Biochemist: The target is a 2Fe-2S iron-sulfur cluster-binding protein from Cyanophyceae: MSVNIKFVLPSGETFLLSGEEGESLLQLKQSYPSELNDLECACEGSLACSTCHVIVDKIHYPMTGEISDEENDMLDLAPKVTATSRLGCQVKLTKQLEGAIFTIPSNNRNTSLSSR

The starting nanobody, numbered sequentially along its chain, is: QVQLQESGGGLVQAGGSLRLSCAASGTTVSSNNVGWYRQAPGKEREFVAAIDWDGDTFYADSVKGRFTISRDNAKNTVYLQMNSLKPEDTAVYYCAVLLTDSRGTPTDDYWGQGTQVTVSS

This is the structural model for those sequences.
Amino acid sequence: MSVNIKFVLPSGETFLLSGEEGESLLQLKQSYPSELNDLECACEGSLACSTCHVIVDKIHYPMTGEISDEENDMLDLAPKVTATSRLGCQVKLTKQLEGAIFTIPSNNRNTSLSSR
Amino acid sequence: QVQLQESGGGLVQAGGSLRLSCAASGTTVSSNNVGWYRQAPGKEREFVAAIDWDGDTFYADSVKGRFTISRDNAKNTVYLQMNSLKPEDTAVYYCAVLLTDSRGTPTDDYWGQGTQVTVSS
């Protein structure tokens, strides 16, 4: 079953994208690589980076599933984290997320957050 | 102050139609995501339909083809046209607006008080 969602890019540009239930936002990026170029996902879901960081709208944030301790630890190191931030590789599409808005925070290359 | 007022609910026989209205003040419907949600007794609130600032529309599978969301920017009002109504559509219908900043980052959400829709068999 497809799920339609809206992405907002750092430029303010928006895309209406469609994914399948059970796909993560990482898998969605792989289906729309040019549209979601700003969603880097450098560690490919290994929770070794925060480059798949998205901000979820407040209505849909509680529907994005539980956040593991590992994700929380990585989010604590992410630039521009908000109360409704998630790592996109950990967010799987469900019917509850129809119409959800995911905002990609602007790239801030002055972050130097080392895991060490 | 953002305020939302739903209207247009009522009692209707199965197969009938209703049009719900959500009049907004304190914000503009054309700049935001505005949606309809419903809650039947003993059930969790569920998504029905939404229209966003780009005019893109979103529908729950259970209402596709029967319900149509639209807006009138001059009246600052969002509508839900509900056709071919079924007893399963019986619920309190809520309008909600999701506010975003100029980049589209979500800031707050606001909800109306709800309007009752009852579909008799």

Structural biologist: All structures here are modeled, and their effects on binding are estimates untested by experiment.

Biochemist: The first mutant is F58→T/Y59→N/P106→M. In CDR2, F58 rests against target N4, L16, E98 and G99, and Y59 grazes E98; in CDR3, P106 meets target I55 and D57. What does this do to the complex's strength?

Structural biologist: It is predicted to weaken it greatly. No reliable pose emerges. Losing the broad ring at 58 may contribute, but the edits can't be separated.

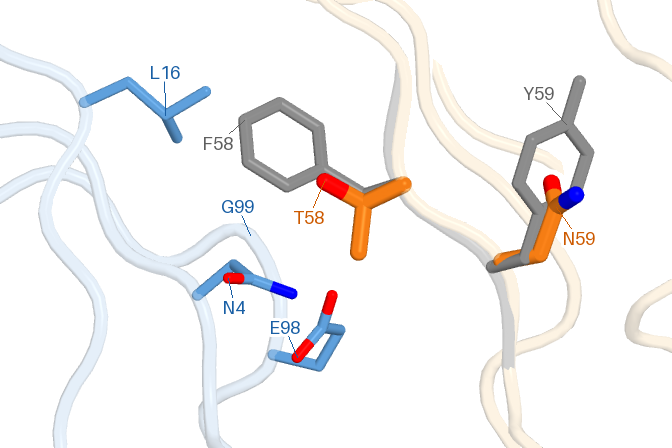
F58→T/Y59→N overlaid on the earlier pose, with old side chains gray, new ones orange, and target N4, L16, E98 and G99 blue. Each close-up shows one of several predicted models, with close polar atoms joined by dashes; the text follows the consensus of the predictions, so the two can differ.

Biochemist: F58→I/L98→F/D109→E changes that ring and two CDR3 residues: L98, against target D57 and I101, and D109, against target I59. Is this a stronger binder than the incumbent, or a weaker one?

Structural biologist: A much weaker one, by prediction, with no dependable placement. Isoleucine may be a poor substitute for a flat ring, or the larger CDR3 side chains may crowd the interface.

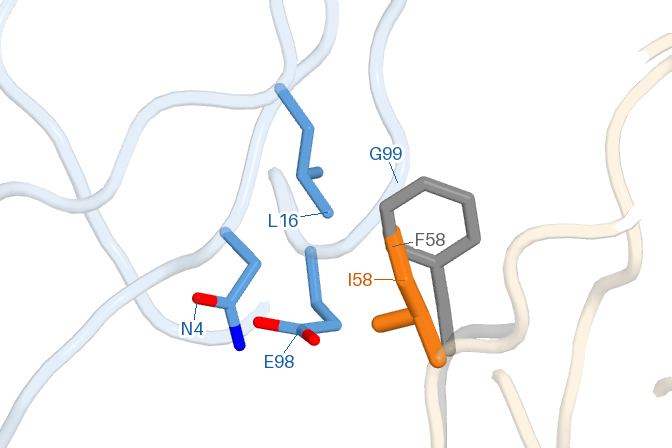
F58→I overlaid on the earlier pose, beside target N4, L16, E98 and G99.

Biochemist: CDR1's N33 touches target I101, CDR2's D52 forms a salt bridge with target K6, and CDR3's G104 makes a backbone hydrogen bond to target T103. Does N33→K/D52→N/G104→R improve recognition?

Structural biologist: No, predicted recognition worsens sharply, and the pose is uncertain. Removing an acid while adding two positive charges plausibly suits the surface around K6 poorly.

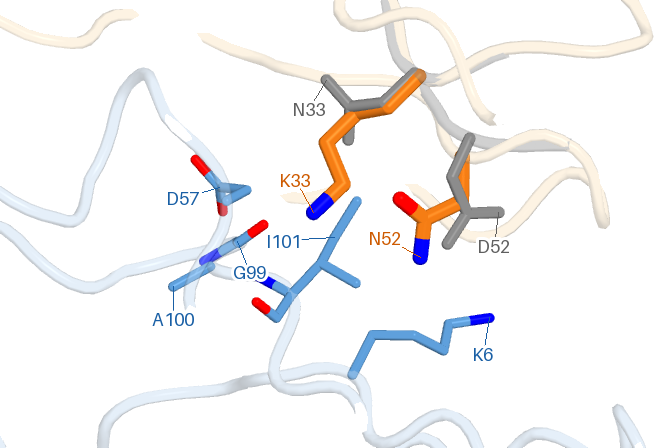
N33→K/D52→N overlaid on the earlier pose, near target K6, D57 and I101.

Biochemist: Can you tell me whether G104→F alone, at that backbone contact with target T103, improves affinity?

Structural biologist: No, computed affinity drops steeply, leaving no trustworthy pose. Glycine permits backbone shapes that other residues resist, so this version of CDR3 may struggle to accommodate phenylalanine. The starting design remains the incumbent.

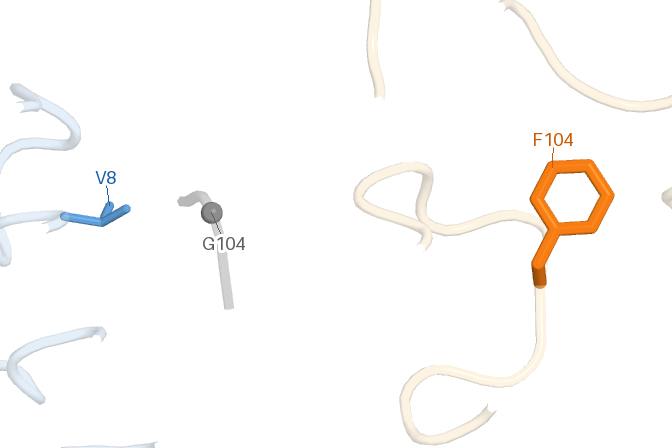
G104→F overlaid on the earlier pose, near target V8.

Biochemist: Take N33→Y/R103→H/T105→F. N33 contacts target I101; in CDR3, R103 skims target V8, P10, G12, T103 and S106, while T105 lies against target I55. Might this mutant bind more poorly?

Structural biologist: No, it is expected to bind better and becomes the incumbent. Y33 covers target G99 and I101 and hydrogen-bonds to G99's backbone. F105 lies on target T103, H103 has no lasting contact, and P106 leaves target D57. The aromatics at 33 and 105 may bury more surface, though neither is isolated.

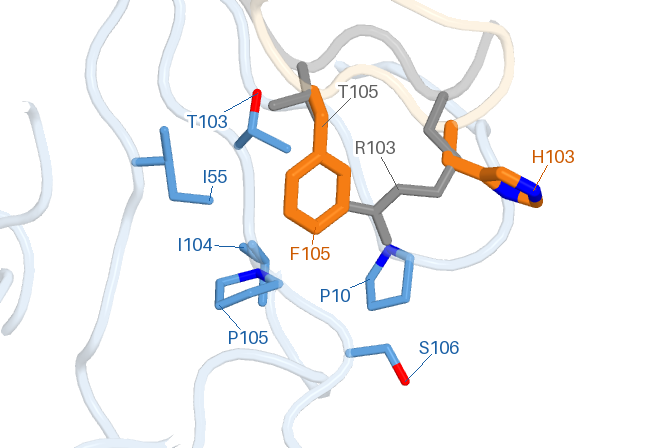
T105→F/R103→H with target P10, I55, T103 and S106.

Biochemist: CDR2's D56 pairs with target K6 and touches L16. In CDR3, S102 has no regular partner, and T107 makes a backbone hydrogen bond to target K58. Does D56→L/S102→V/T107→R tend to improve or spoil binding?

Structural biologist: It spoils predicted binding badly. L56 keeps target L16 but loses the salt bridge, V102 stays unengaged, and R107 only brushes K58. Binder W53 loses target V8 and T14, and D54 loses its bond to T14. Together these losses probably outweigh Y33's new contact with target H60.

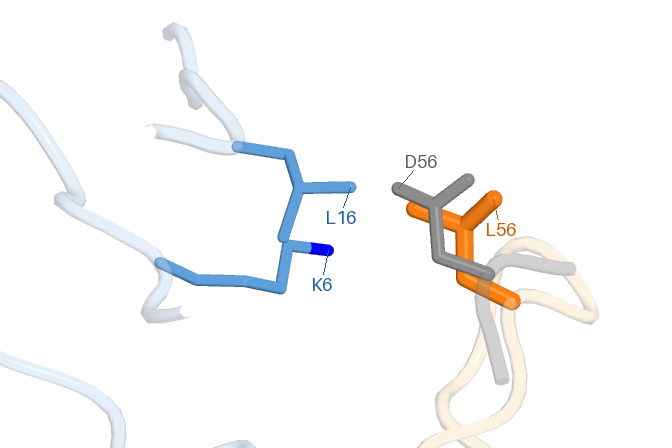
D56→L with target K6 and L16.

Biochemist: What does D52→N alone, at another salt bridge to target K6, do to the complex's strength?

Structural biologist: It greatly weakens the modeled complex. N52 merely grazes target K6 and I101. Y33 loses its bond to target G99 and D56 leaves L16, despite new contacts with target I59 and H60. Asparagine is nearly aspartate's size, so the missing charge is the likely cause.

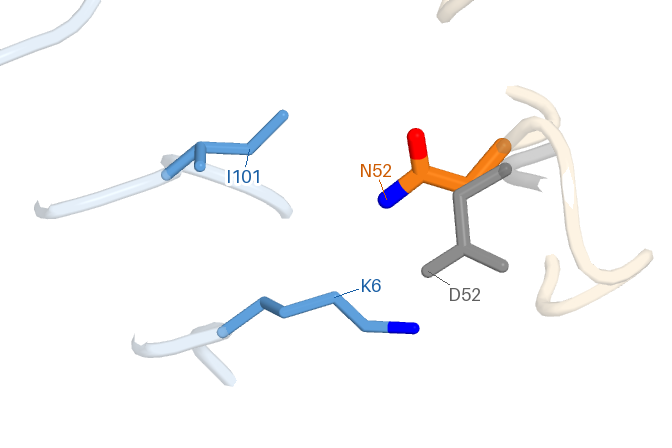
D52→N with target K6 and I101.

Biochemist: Y33 contacts target G99 and I101, G104 now just brushes target V8, and T107 bonds to target K58. Is Y33→I/G104→S/T107→G stronger or weaker than the incumbent?

Structural biologist: Far weaker, in the prediction. I33 retains only I101, S104 finds no stable partner, and G107 scarcely reaches K58. D109 leaves target I59, although D52 and F105 gain packing against target K6 and I101, respectively. The lost hydrogen bonds at 33 and 107 may both matter.

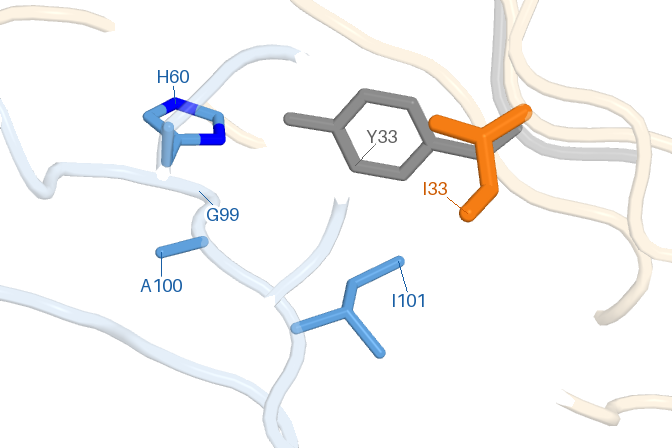
Y33→I with target H60, G99 and I101.

Biochemist: With G104 only brushing target V8 in this incumbent, does G104→F improve recognition?

Structural biologist: Yes, predicted recognition improves, and the edit is kept. F104 settles against target T14, and P106 regains target D57. The same edit is very harmful in the starting design, so the changes at 33, 103 and 105 presumably reposition the loop and make room for a ring.

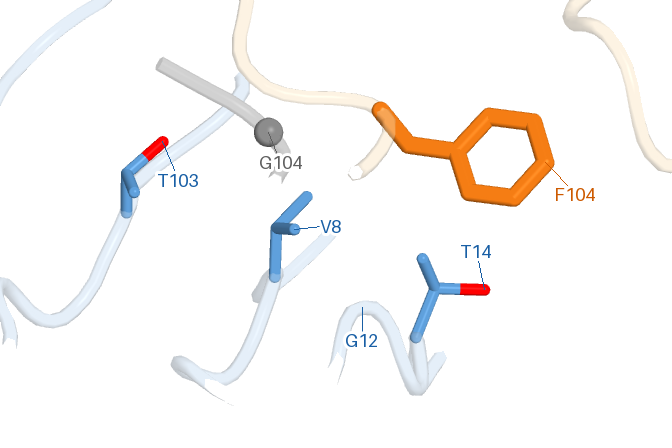
G104→F with target V8, G12, T14 and T103.

Biochemist: CDR2's T57 has no persistent target contact. Could you say whether T57→I improves affinity?

Structural biologist: No, computed affinity is about steady, so the incumbent stays. I57 also finds no partner, and added hydrophobicity probably offers little without a surface to bury it against.

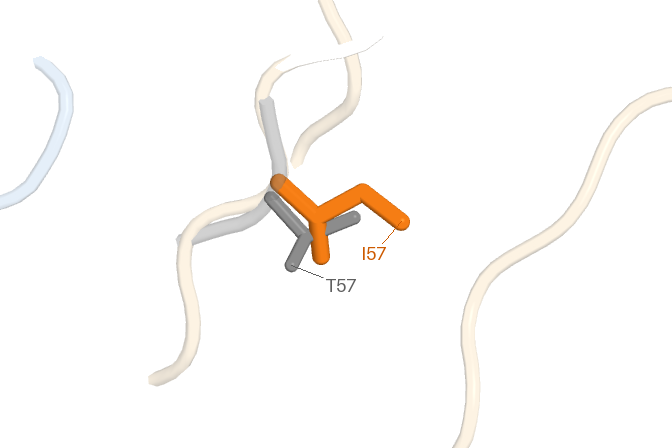
T57→I, with no target residue close enough to draw.

Biochemist: D56 contacts target K6 and L16, Y59 grazes target E98, and F105 now sits on target V8 and T103. Might D56→N/Y59→F/F105→Y bind more poorly?

Structural biologist: Yes, poorer binding is expected. N56 keeps L16 without the salt bridge, F59 still grazes E98, and D52 gains packing on K6. Y105 shifts to target I55 and P105 and hydrogen-bonds to S106's backbone. The lost charge may cost more than that bond returns.

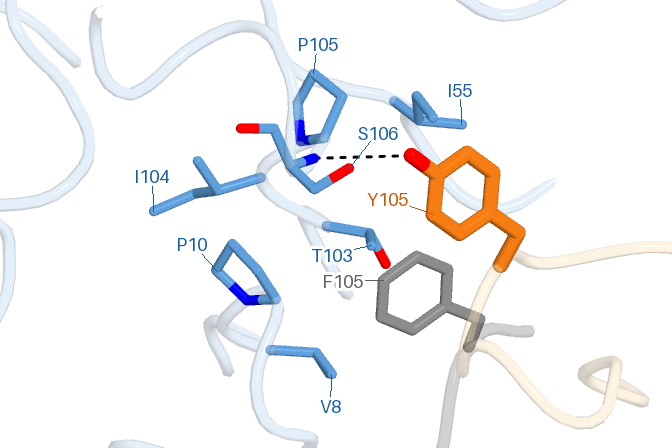
F105→Y with target V8, I55, T103, P105 and S106.

Biochemist: Consider F58→E/L98→F/F105→M. F58 covers target N4, L16 and G99, L98 meets target D57 and I59, and F105 meets target V8 and T103. Does this improve or spoil binding?

Structural biologist: It is predicted to spoil it severely, with no convincing pose. Glutamate at 58 removes a ring and might repel nearby target E98, but the other edits could share responsibility.

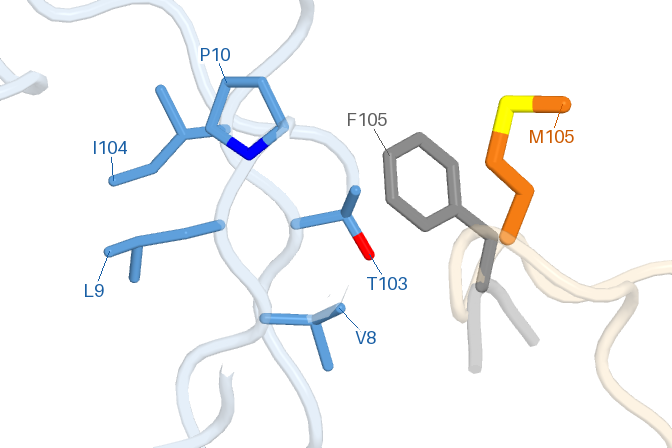
F105→M overlaid on the earlier pose, near target V8, P10 and T103.

Biochemist: Y33 touches target H60, G99 and I101 and bonds to G99's backbone. F58 covers target N4, L16 and G99, and P106 meets target D57 and I101. What does Y33→W/F58→Y/P106→L do to the complex?

Structural biologist: It strengthens it in the prediction, giving a new incumbent. W33 keeps the hydrogen bond and spans target I59, H60 and I101. Y58 adds target E98, while L106 disengages. F104 takes over target V8 from F105 and gains packing and a backbone hydrogen bond with target T103. Broader aromatic coverage and a resettled CDR3 could both help.

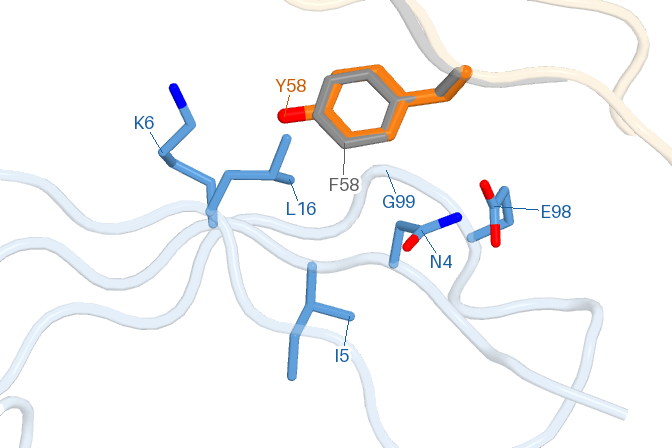
F58→Y with target N4, L16, E98 and G99.

Biochemist: D52 still pairs with target K6. Is D52→Y a stronger binder or a weaker one?

Structural biologist: A much weaker one, as modeled. Y52 lies against target K6 and I101 and bonds to G99's backbone, while W33 loses that bond and its H60 contact. Target E98 gains a hydrogen bond from binder Y58, but loses F47 and sits near the like-charged binder D61. Tyrosine apparently sacrifices the salt bridge and competes with W33.

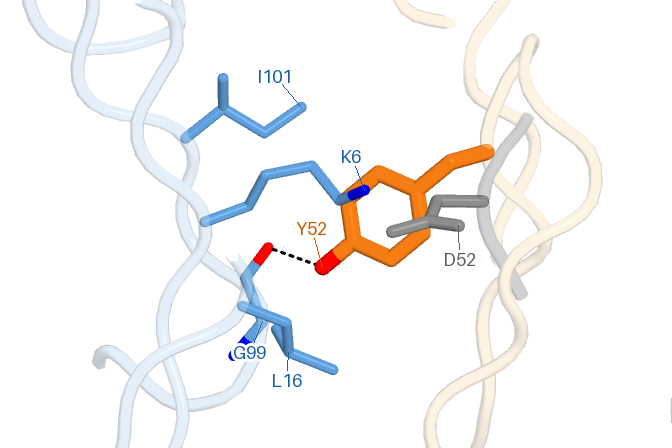
D52→Y with target K6, L16, G99 and I101.

Biochemist: W33 spans target I59, H60 and I101 and bonds to G99. Does W33→N improve recognition?

Structural biologist: No, predicted recognition worsens greatly, and no clear pose remains. Asparagine is probably too small to cover that patch. The starting design does dock with N33, so the other accumulated edits may make the large ring more important.

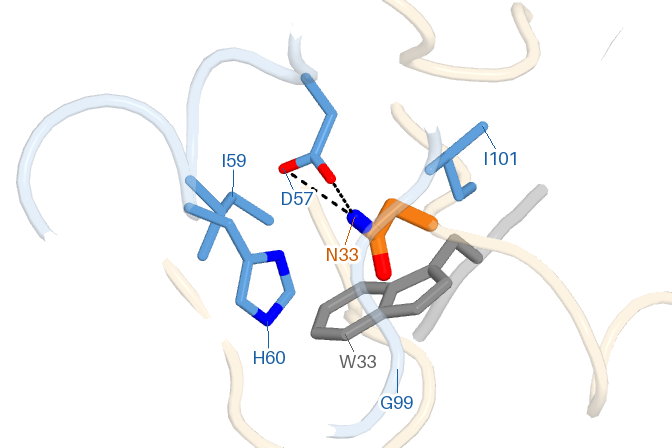
W33→N with target I59, H60, G99 and I101.

Biochemist: CDR2's D54 pairs with target K6 and hydrogen-bonds to T14. Y58 covers target N4, L16, E98 and G99, and F105 meets target I55, T103 and P105. Can you tell me whether D54→E/Y58→K/F105→V improves affinity?

Structural biologist: No, computed affinity falls sharply, without a credible pose. Two aromatic surfaces disappear, and the longer acid may fit K6 less well, but their shares are unknown.

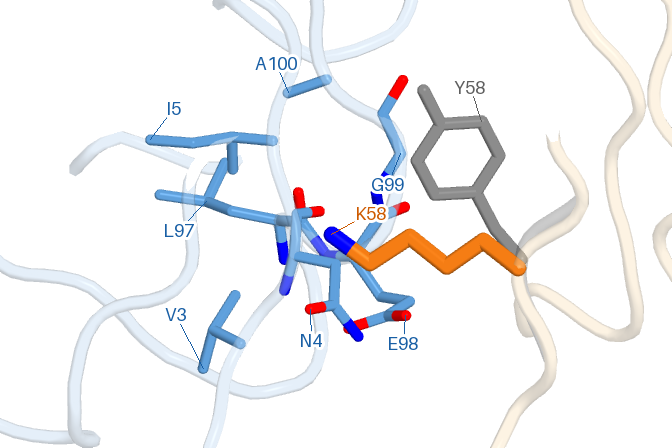
Y58→K overlaid on the earlier pose, near target N4, E98 and G99.

Biochemist: Which design is best overall?

Structural biologist: The one carrying N33→W/F58→Y/R103→H/G104→F/T105→F/P106→L, predicted to bind far better than the start: QVQLQESGGGLVQAGGSLRLSCAASGTTVSSNWVGWYRQAPGKEREFVAAIDWDGDTYYADSVKGRFTISRDNAKNTVYLQMNSLKPEDTAVYYCAVLLTDSHFFLTDDYWGQGTQVTVSS

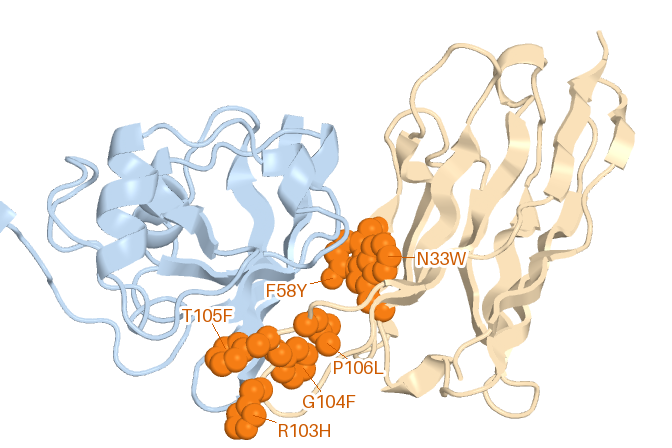
The final complex, with the target pale blue, the binder pale orange, and side chains differing from the start as orange spheres.

Biochemist: What does this target want from a binder?

Structural biologist: The predictions favor aspartates at binder positions 52, 54 and 56 around target K6, with the clearest evidence for 52. Around them they favor aromatics: a large hydrogen-bonding ring at 33 for target G99 and I101, a ring at 58 over target N4 and L16, and, given a compatible loop, phenylalanines at 104 and 105 near target T103.

Other modeled contacts are never probed individually. Binder W53 covers target V8 and T14; binder Y37, L98 and W111 surround target I59; and binder D61 and D109 pair with target K95 and K58, respectively.

The predictions argue against neutralizing the acids around K6 or shrinking residue 33. Every mutant lacking a ring at 58 also fares badly, though always alongside other edits. And as G104→F shows, an edit's predicted effect in one design may reverse in another.